# Design review: a minibinder against the bacterial anti-sigma F factor antagonist

Target sequence: MLHYEIQGDSLIIYIKDELDHHAVTYLRETSDRLIEAGNVKNIVFDFKDVSFMDSSGIGLIMGRYKKVMFIGGKAAVTNVGNAVDRIFKISGLYKIIEKYDTIQEALYENRI

Starting binder sequence: SDEALARFLSLLHDGFPLFEDSKKNLSKDAKDKARDIIFKAFDIAEEVMDEVADADEEDREELLEAAEDRLVVFIDRLERIIEEDEDDEDDD

Predicted structure:
Amino acid sequence: MLHYEIQGDSLIIYIKDELDHHAVTYLRETSDRLIEAGNVKNIVFDFKDVSFMDSSGIGLIMGRYKKVMFIGGKAAVTNVGNAVDRIFKISGLYKIIEKYDTIQEALYENRI
Amino acid sequence: SDEALARFLSLLHDGFPLFEDSKKNLSKDAKDKARDIIFKAFDIAEEVMDEVADADEEDREELLEAAEDRLVVFIDRLERIIEEDEDDEDDD
């Protein structure tokens, strides 16, 4: 089940299990609706419970970064395991998003 | 392959950090054009990542090569917008 919360202008998405194309489609639709409906400026993706990710997960993150970049917002990832971290490093994703150890660190650093 | 994926995404990410560094100096018109191009490039990249996720390994290489060709076009357009803004300041 998809879990998310909004703290201030930050949307926090708790990703569960596998971040594959099927899961990404659902998360994309939900996150787009939340961003468009509210004053979401920053997005945090929490990877604590993620066991697998394919390339569509990279797309999800890039697409949400795109949606907030034009209003000065940021995208971040937290609790990234070693396998996912390697994918993000190889793909160059850390050039456009930040990695933090915890959600609270991400919320603090994403606030200006 | 992992190499093809990395090459495609590196091309995308290298192009846009460079734009971010220079965007403070662009005219409003140039910024709007650049944002449209960046938005479209990221839409294509997101679509390609979905396609790659569903594709067999053999098809992934072909998909990523075609996507690279498309991405180069958007990067060229972005570079032209920046160059034209430098040349076309206030005279028109």

All structures and binding outcomes described here were predicted computationally rather than measured.

## Step 1. Leu9→Val/Phe39→Ser

Once Leu9→Val/Phe39→Ser was introduced, the design became a tighter predicted binder. In binder helix 1, Leu9 had rested against target Ile58, Met62 and Ser91; the shorter valine met Ser91 and Gly92. In helix 2, serine gave up most of Phe39's packing against target Lys66 and Phe70.

Binder Asp2 and Leu5 reached target Ile90 and Ser91, respectively, and binder Ser10 hydrogen-bonded to target Lys95. Binder Leu12 and His13 left target Met62, with His13 also leaving Gly92. Helix 1 may have settled more favorably, although neither substitution was isolated. Both were carried forward in the current lead.

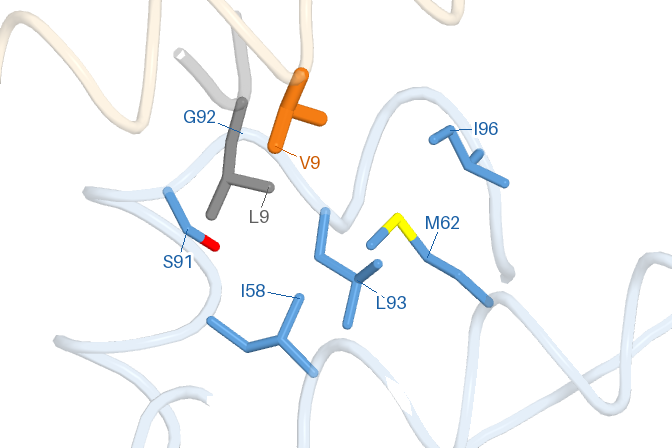
Leu9→Val, with the old side chain gray, the new one orange, and target Ile58, Met62, Ser91 and Gly92 blue. In every panel, a dashed line is a polar contact in that particular model; the discussion ignores those that don't recur across predictions.

## Step 2. Ile38→Val/Met49→Phe

Ile38→Val/Met49→Phe pushed predicted binding sharply downward from the current lead. Both helix 2 positions kept their target partners: Met69 and Phe70 for residue 38, and Ser55, Ile58, Gly59 and Met62 for residue 49. Target Met62 exchanged binder Ala45 for Leu12, and binder Ala53 lost target Ser56. The rigid ring may have disturbed nearby packing, but the pair could not establish that.

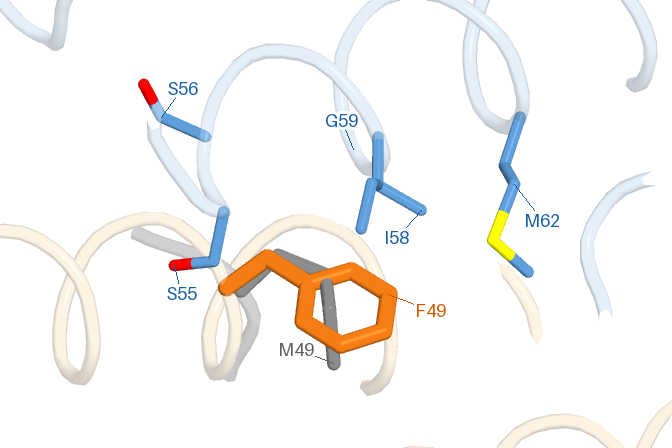
Met49→Phe beside target Ser55, Ser56, Ile58, Gly59 and Met62.

## Step 3. Arg35→Lys/Ile38→Val

Grafting Arg35→Lys/Ile38→Val onto the current lead loosened its modeled grip. Both helix 2 residues still touched target Phe70, but binder residues 38 and 42 lost target Met69. Target Met62 again traded binder Ala45 for Leu12. Shortening neighboring side chains together perhaps left this hydrophobic patch less well covered.

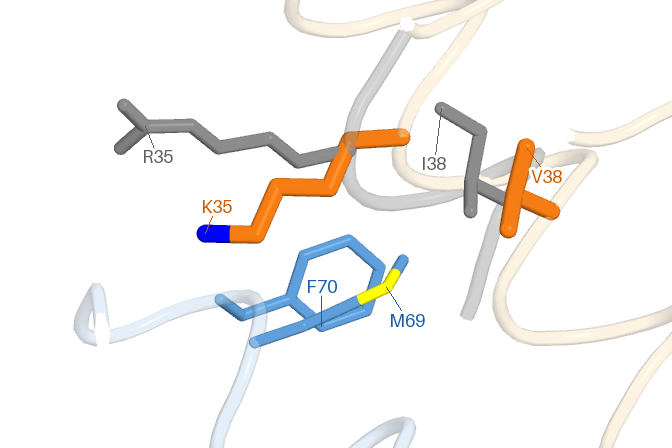
Arg35→Lys/Ile38→Val facing target Met69 and Phe70.

## Step 4. Met49→Phe

Met49→Phe alone left the design a weaker predicted binder than the current lead. Phenylalanine preserved methionine's packing partners and the backbone hydrogen bond to target Ser55, yet target Met62 lost binder Ala45 while gaining Leu12. A flexible, unbranched chain probably fitted the surface around target Gly59 better than a broad ring.

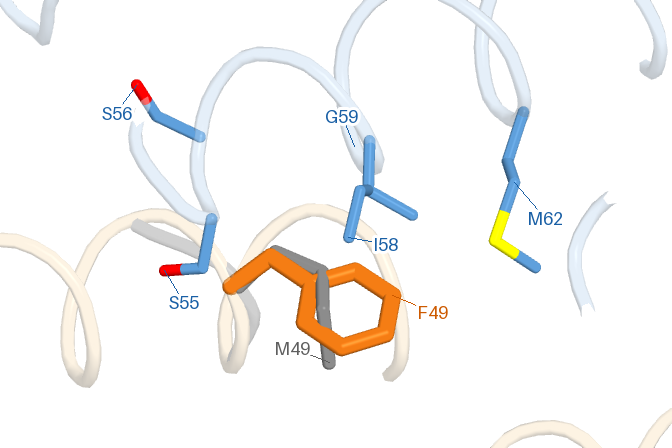
Met49→Phe among target Ser55, Ile58, Gly59 and Met62.

## Step 5. Met49→Phe/Glu84→Gln

Predicted binding by the Met49→Phe/Glu84→Gln variant trailed that of the current lead. Binder residue 84, in helix 3, had no lasting target contact whether charged or neutral. The contact changes matched those of Met49→Phe alone, making the ring the likely cause.

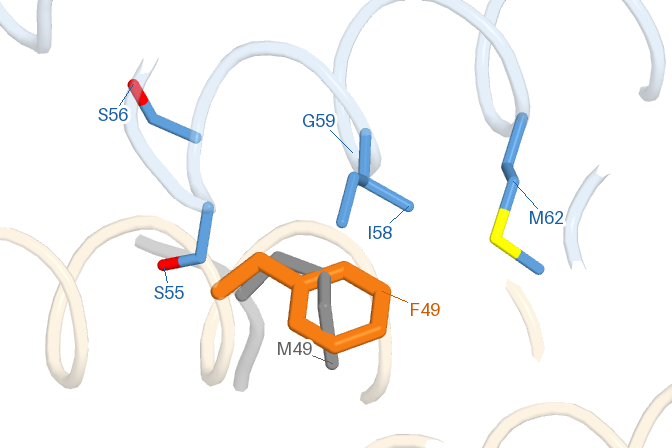
Met49→Phe with target Ser55, Ile58, Gly59 and Met62.

## Step 6. Val52→Ala

Modeling suggested that, upon Val52→Ala, the current lead lost affinity. In binder helix 2, valine had leaned on target Ser55, which alanine only grazed. Binder Met49 also lost target Ile58, and binder His13 lost its hydrogen bond to the backbone of target Lys95. Valine's extra methyl groups may have supported the surrounding packing.

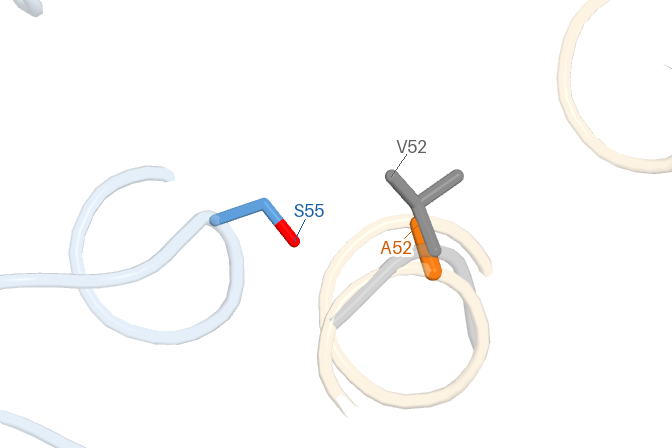
Val52→Ala next to target Ser55.

## Step 7. Arg35→Lys/Met49→Phe

Once Arg35→Lys/Met49→Phe was introduced, the current lead became a much weaker predicted binder. Both positions kept their partners, and target Met62 again swapped binder Ala45 for Leu12. Binder Ser10 and His13 also lost target Lys95 and Ile96, respectively. The drop exceeded that of Met49→Phe alone, suggesting that lysine added a cost despite preserving the charge.

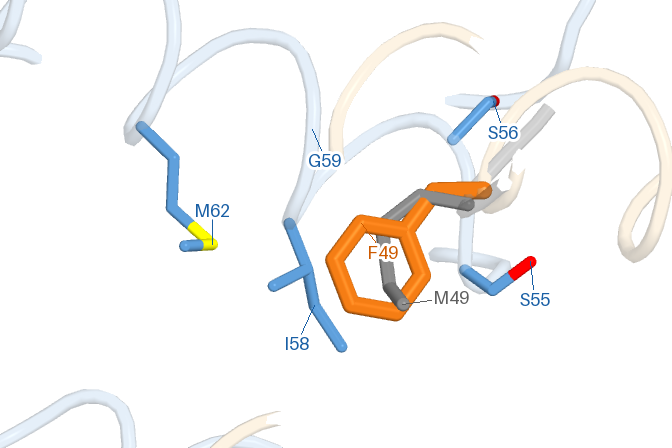
Met49→Phe against target Ser55, Ile58, Gly59 and Met62.

## Step 8. Phe16→Met/Val52→Ala

Phe16→Met/Val52→Ala pushed computed binding below that of the current lead. Binder Phe16, in a loop, had made no consistent target contact. Methionine reached target Met69, but binder Phe42 lost that same partner, and binder Ala52 scarcely met target Ser55. The new loop contact apparently did not offset the smaller residue 52.

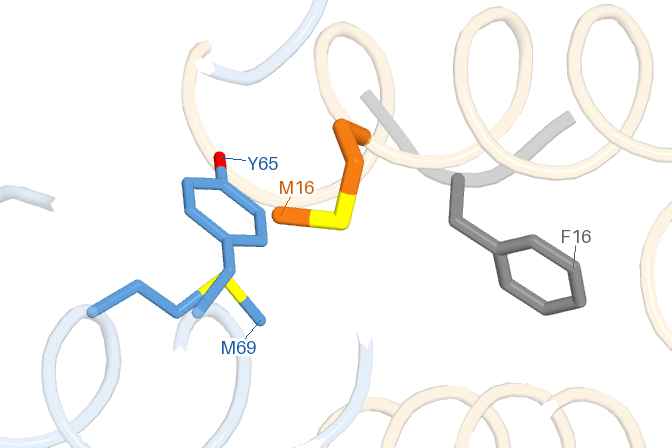
Phe16→Met near target Tyr65 and Met69.

## Step 9. Val9→Asn

Grafting Val9→Asn onto the current lead loosened its predicted grip. Asparagine kept target Ser91 but lost Gly92. Along helix 1, binder Asp2 and Leu5 lost their packing and His13 its hydrogen bond to the target Lys95 backbone, while in helix 2 Ser39 gained target Phe70. A polar amide, costly to shield from water, probably suited this site less well than valine.

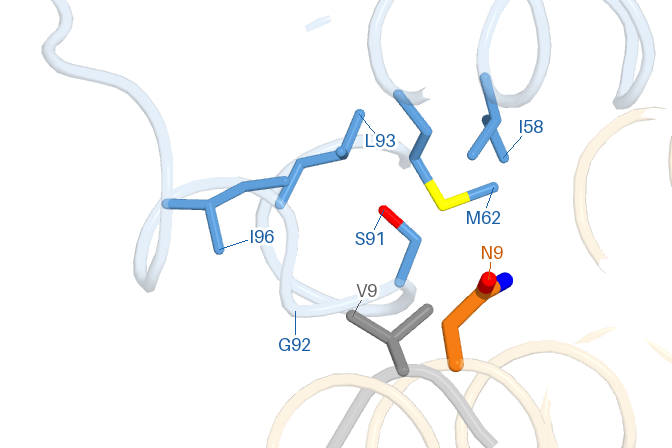
Val9→Asn beside target Ile58, Met62, Ser91 and Gly92.

## Step 10. Phe42→Val

Phe42→Val left the design a far weaker predicted binder than the current lead. From binder helix 2, the ring had spanned target Met62, Tyr65, Lys66 and Met69. The variant could not be placed reliably on the target, so its contacts were unknown. Valine was presumably too small to cover this largely nonpolar surface.

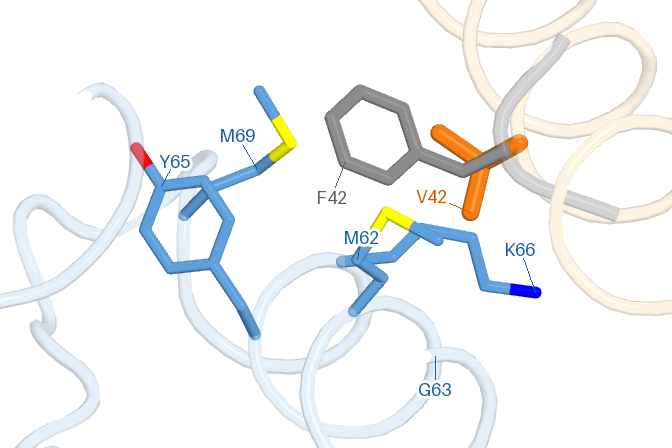
Phe42→Val overlaid on the current lead's pose, with target Met62, Tyr65, Lys66 and Met69.

## Step 11. Ala45→Ile

Computed binding by the Ala45→Ile variant fell short of the current lead's. This helix 2 position still touched target Met62, but binder Met49 no longer did. Binder His13 lost target Ile96 and its hydrogen bond to the target Lys95 backbone. The branched side chain may have crowded a space that alanine already filled adequately.

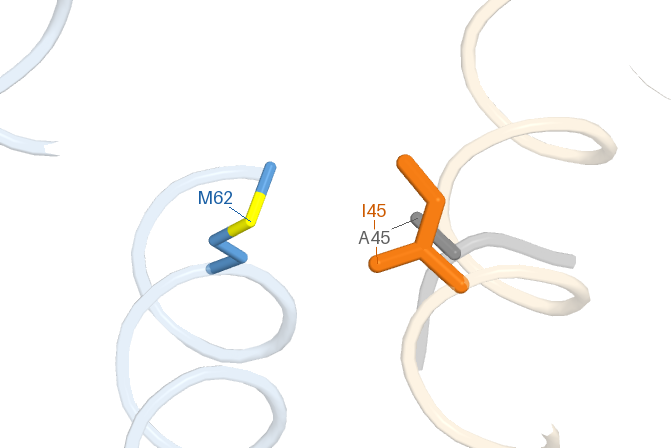
Ala45→Ile against target Met62.

## Step 12. Phe16→Met/Glu20→Met

Modeling suggested that Phe16→Met/Glu20→Met cost the current lead affinity. Neither binder loop residue had engaged the target steadily before; now both touched target Met69, and residue 16 also reached target Tyr65. No contact was lost, so the contacts did not explain the decline.

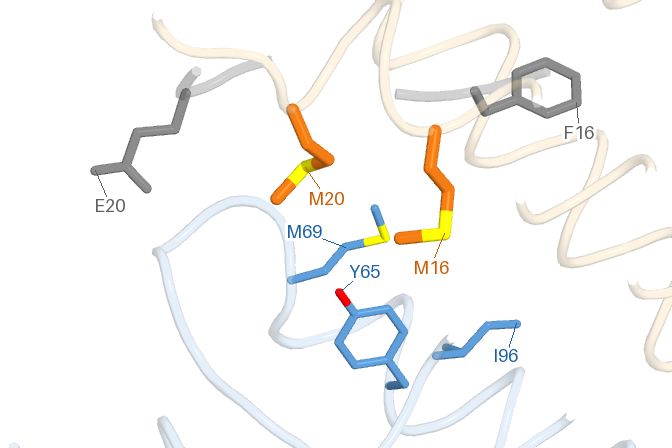
Phe16→Met/Glu20→Met with target Tyr65, Met69 and Ile96.

## Step 13. Leu5→Ile

Once Leu5→Ile was introduced, the design became a tighter predicted binder than the current lead. This helix 1 position lay against target Ser91 before and after, while binder His13 lost its hydrogen bond to the target Lys95 backbone. The contacts did not explain the gain, though branching nearer the backbone may have improved the fit. Ile5 joined Val9 and Ser39 in the current lead.

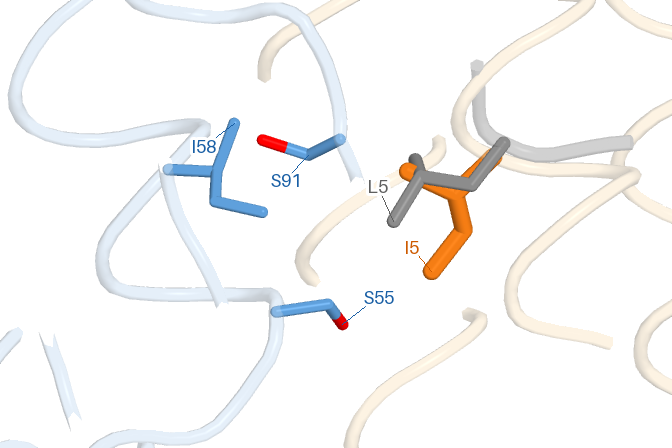
Leu5→Ile near target Ser55, Ile58 and Ser91.

## Step 14. Ala6→Ser/Met49→Asn

Ala6→Ser/Met49→Asn pushed predicted binding far below that of the current lead. Binder Ala6, in helix 1, had touched target Ser91, and binder Met49 had covered target Ser55, Ile58, Gly59 and Met62. No trustworthy bound arrangement emerged for the more polar variant. Losing methionine's hydrophobic reach was a plausible cause, but serine's share was unknown.

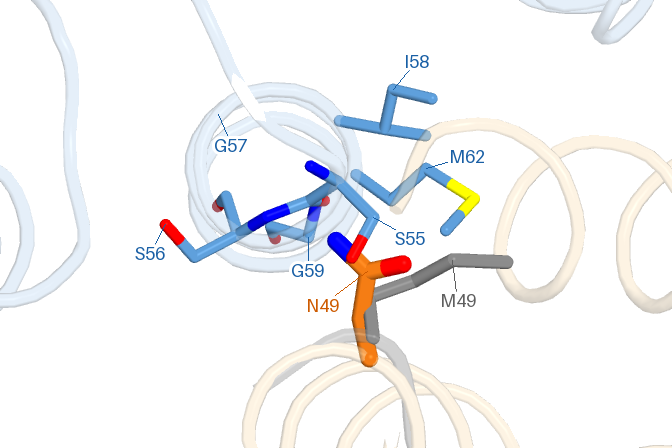
Met49→Asn overlaid on the current lead's pose, with target Ser55, Ile58, Gly59 and Met62.

## Step 15. Ile38→Val

Grafting Ile38→Val onto the current lead left its predicted grip essentially unchanged. Valine retained target Met69 and Phe70, so isoleucine's extra carbon seemed dispensable here. The losses in steps 2 and 3 may therefore have depended on the accompanying substitutions or the earlier lead. The binder kept Ile38.

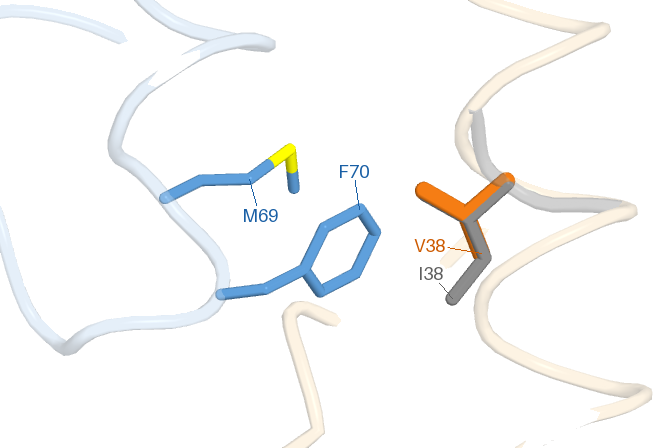
Ile38→Val facing target Met69 and Phe70.

## Step 16. Glu46→Ile/Asp50→Gln

Glu46→Ile/Asp50→Gln left the design a much weaker modeled binder than the current lead. In binder helix 2, Glu46 had formed salt bridges with target Arg28 and Arg64, and binder Asp50 with target Arg28. All disappeared: isoleucine touched target Gly63 instead, and glutamine merely kept target His21.

Binder His13, Ser39 and Ala45 also lost packing, although binder Val52 gained target Ser55. Leaving the arginines without their acidic partners probably drove the loss, but neither substitution was isolated.

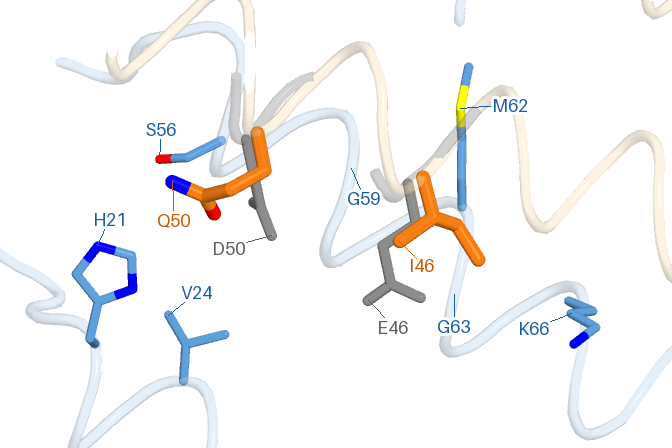
Glu46→Ile/Asp50→Gln with target His21, Val24, Gly59 and Gly63.

## Step 17. Met49→Phe

Predicted binding by the Met49→Phe variant, now carrying Ile5, trailed that of the current lead. The ring kept methionine's partners and binder Leu12 gained target Met62, but binder Ser10 lost its hydrogen bond to target Lys95. Binder Ala45 held its contact this time, so losing it could not be the whole explanation for phenylalanine's recurring cost.

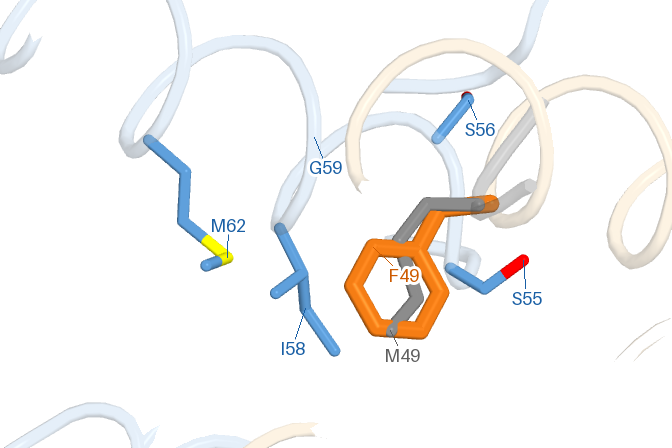
Met49→Phe alongside target Ser55, Ile58, Gly59 and Met62.

## Final design

The best design came from step 13 and carried Leu5→Ile/Leu9→Val/Phe39→Ser. Its predicted binding was far better than the starting design's, and its interface was modeled with confidence.

Final binder sequence: SDEAIARFVSLLHDGFPLFEDSKKNLSKDAKDKARDIISKAFDIAEEVMDEVADADEEDREELLEAAEDRLVVFIDRLERIIEEDEDDEDDD

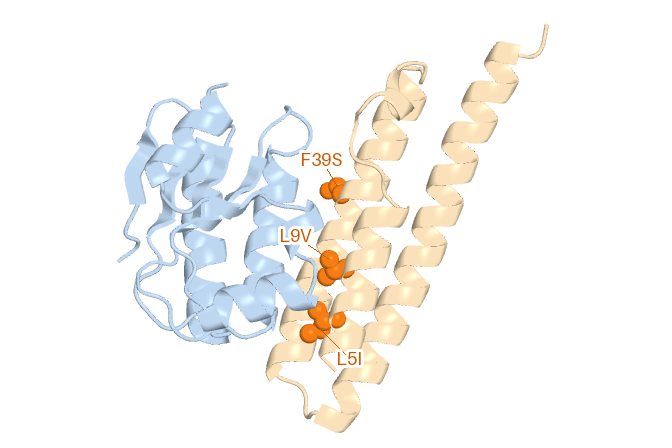
The final complex, with the target pale blue, the binder pale orange and the Leu5→Ile/Leu9→Val/Phe39→Ser side chains as orange spheres.

## What this target wants from a binder

The predictions favored a hydrophobic center on binder helix 2: a large aromatic Phe42 across target Met62, Tyr65, Lys66 and Met69, a small Ala45 against target Met62, and a flexible Met49 over target Ile58 and Gly59. Beside it, they favored keeping acidic Glu46 and Asp50 opposite the target's arginines. Binder Asp43 also paired with target Lys66, but was never varied.

At the edges, binder position 38 accepted isoleucine or valine in the final background, and position 52 did better with valine than alanine. Binder helix 1 fared best with branched, nonpolar Ile5 and Val9 near target Ser91 and Gly92, although the benefit of Val9 was never separated from that of Ser39.

The predictions argued against shrinking binder position 42, enlarging 45, placing phenylalanine at 49 or putting asparagine at 9. Combinations that made positions 6 and 49 polar, neutralized 46 and 50, or included Lys35 or loop methionines also fared worse. Extra contacts alone were no assurance of stronger predicted binding.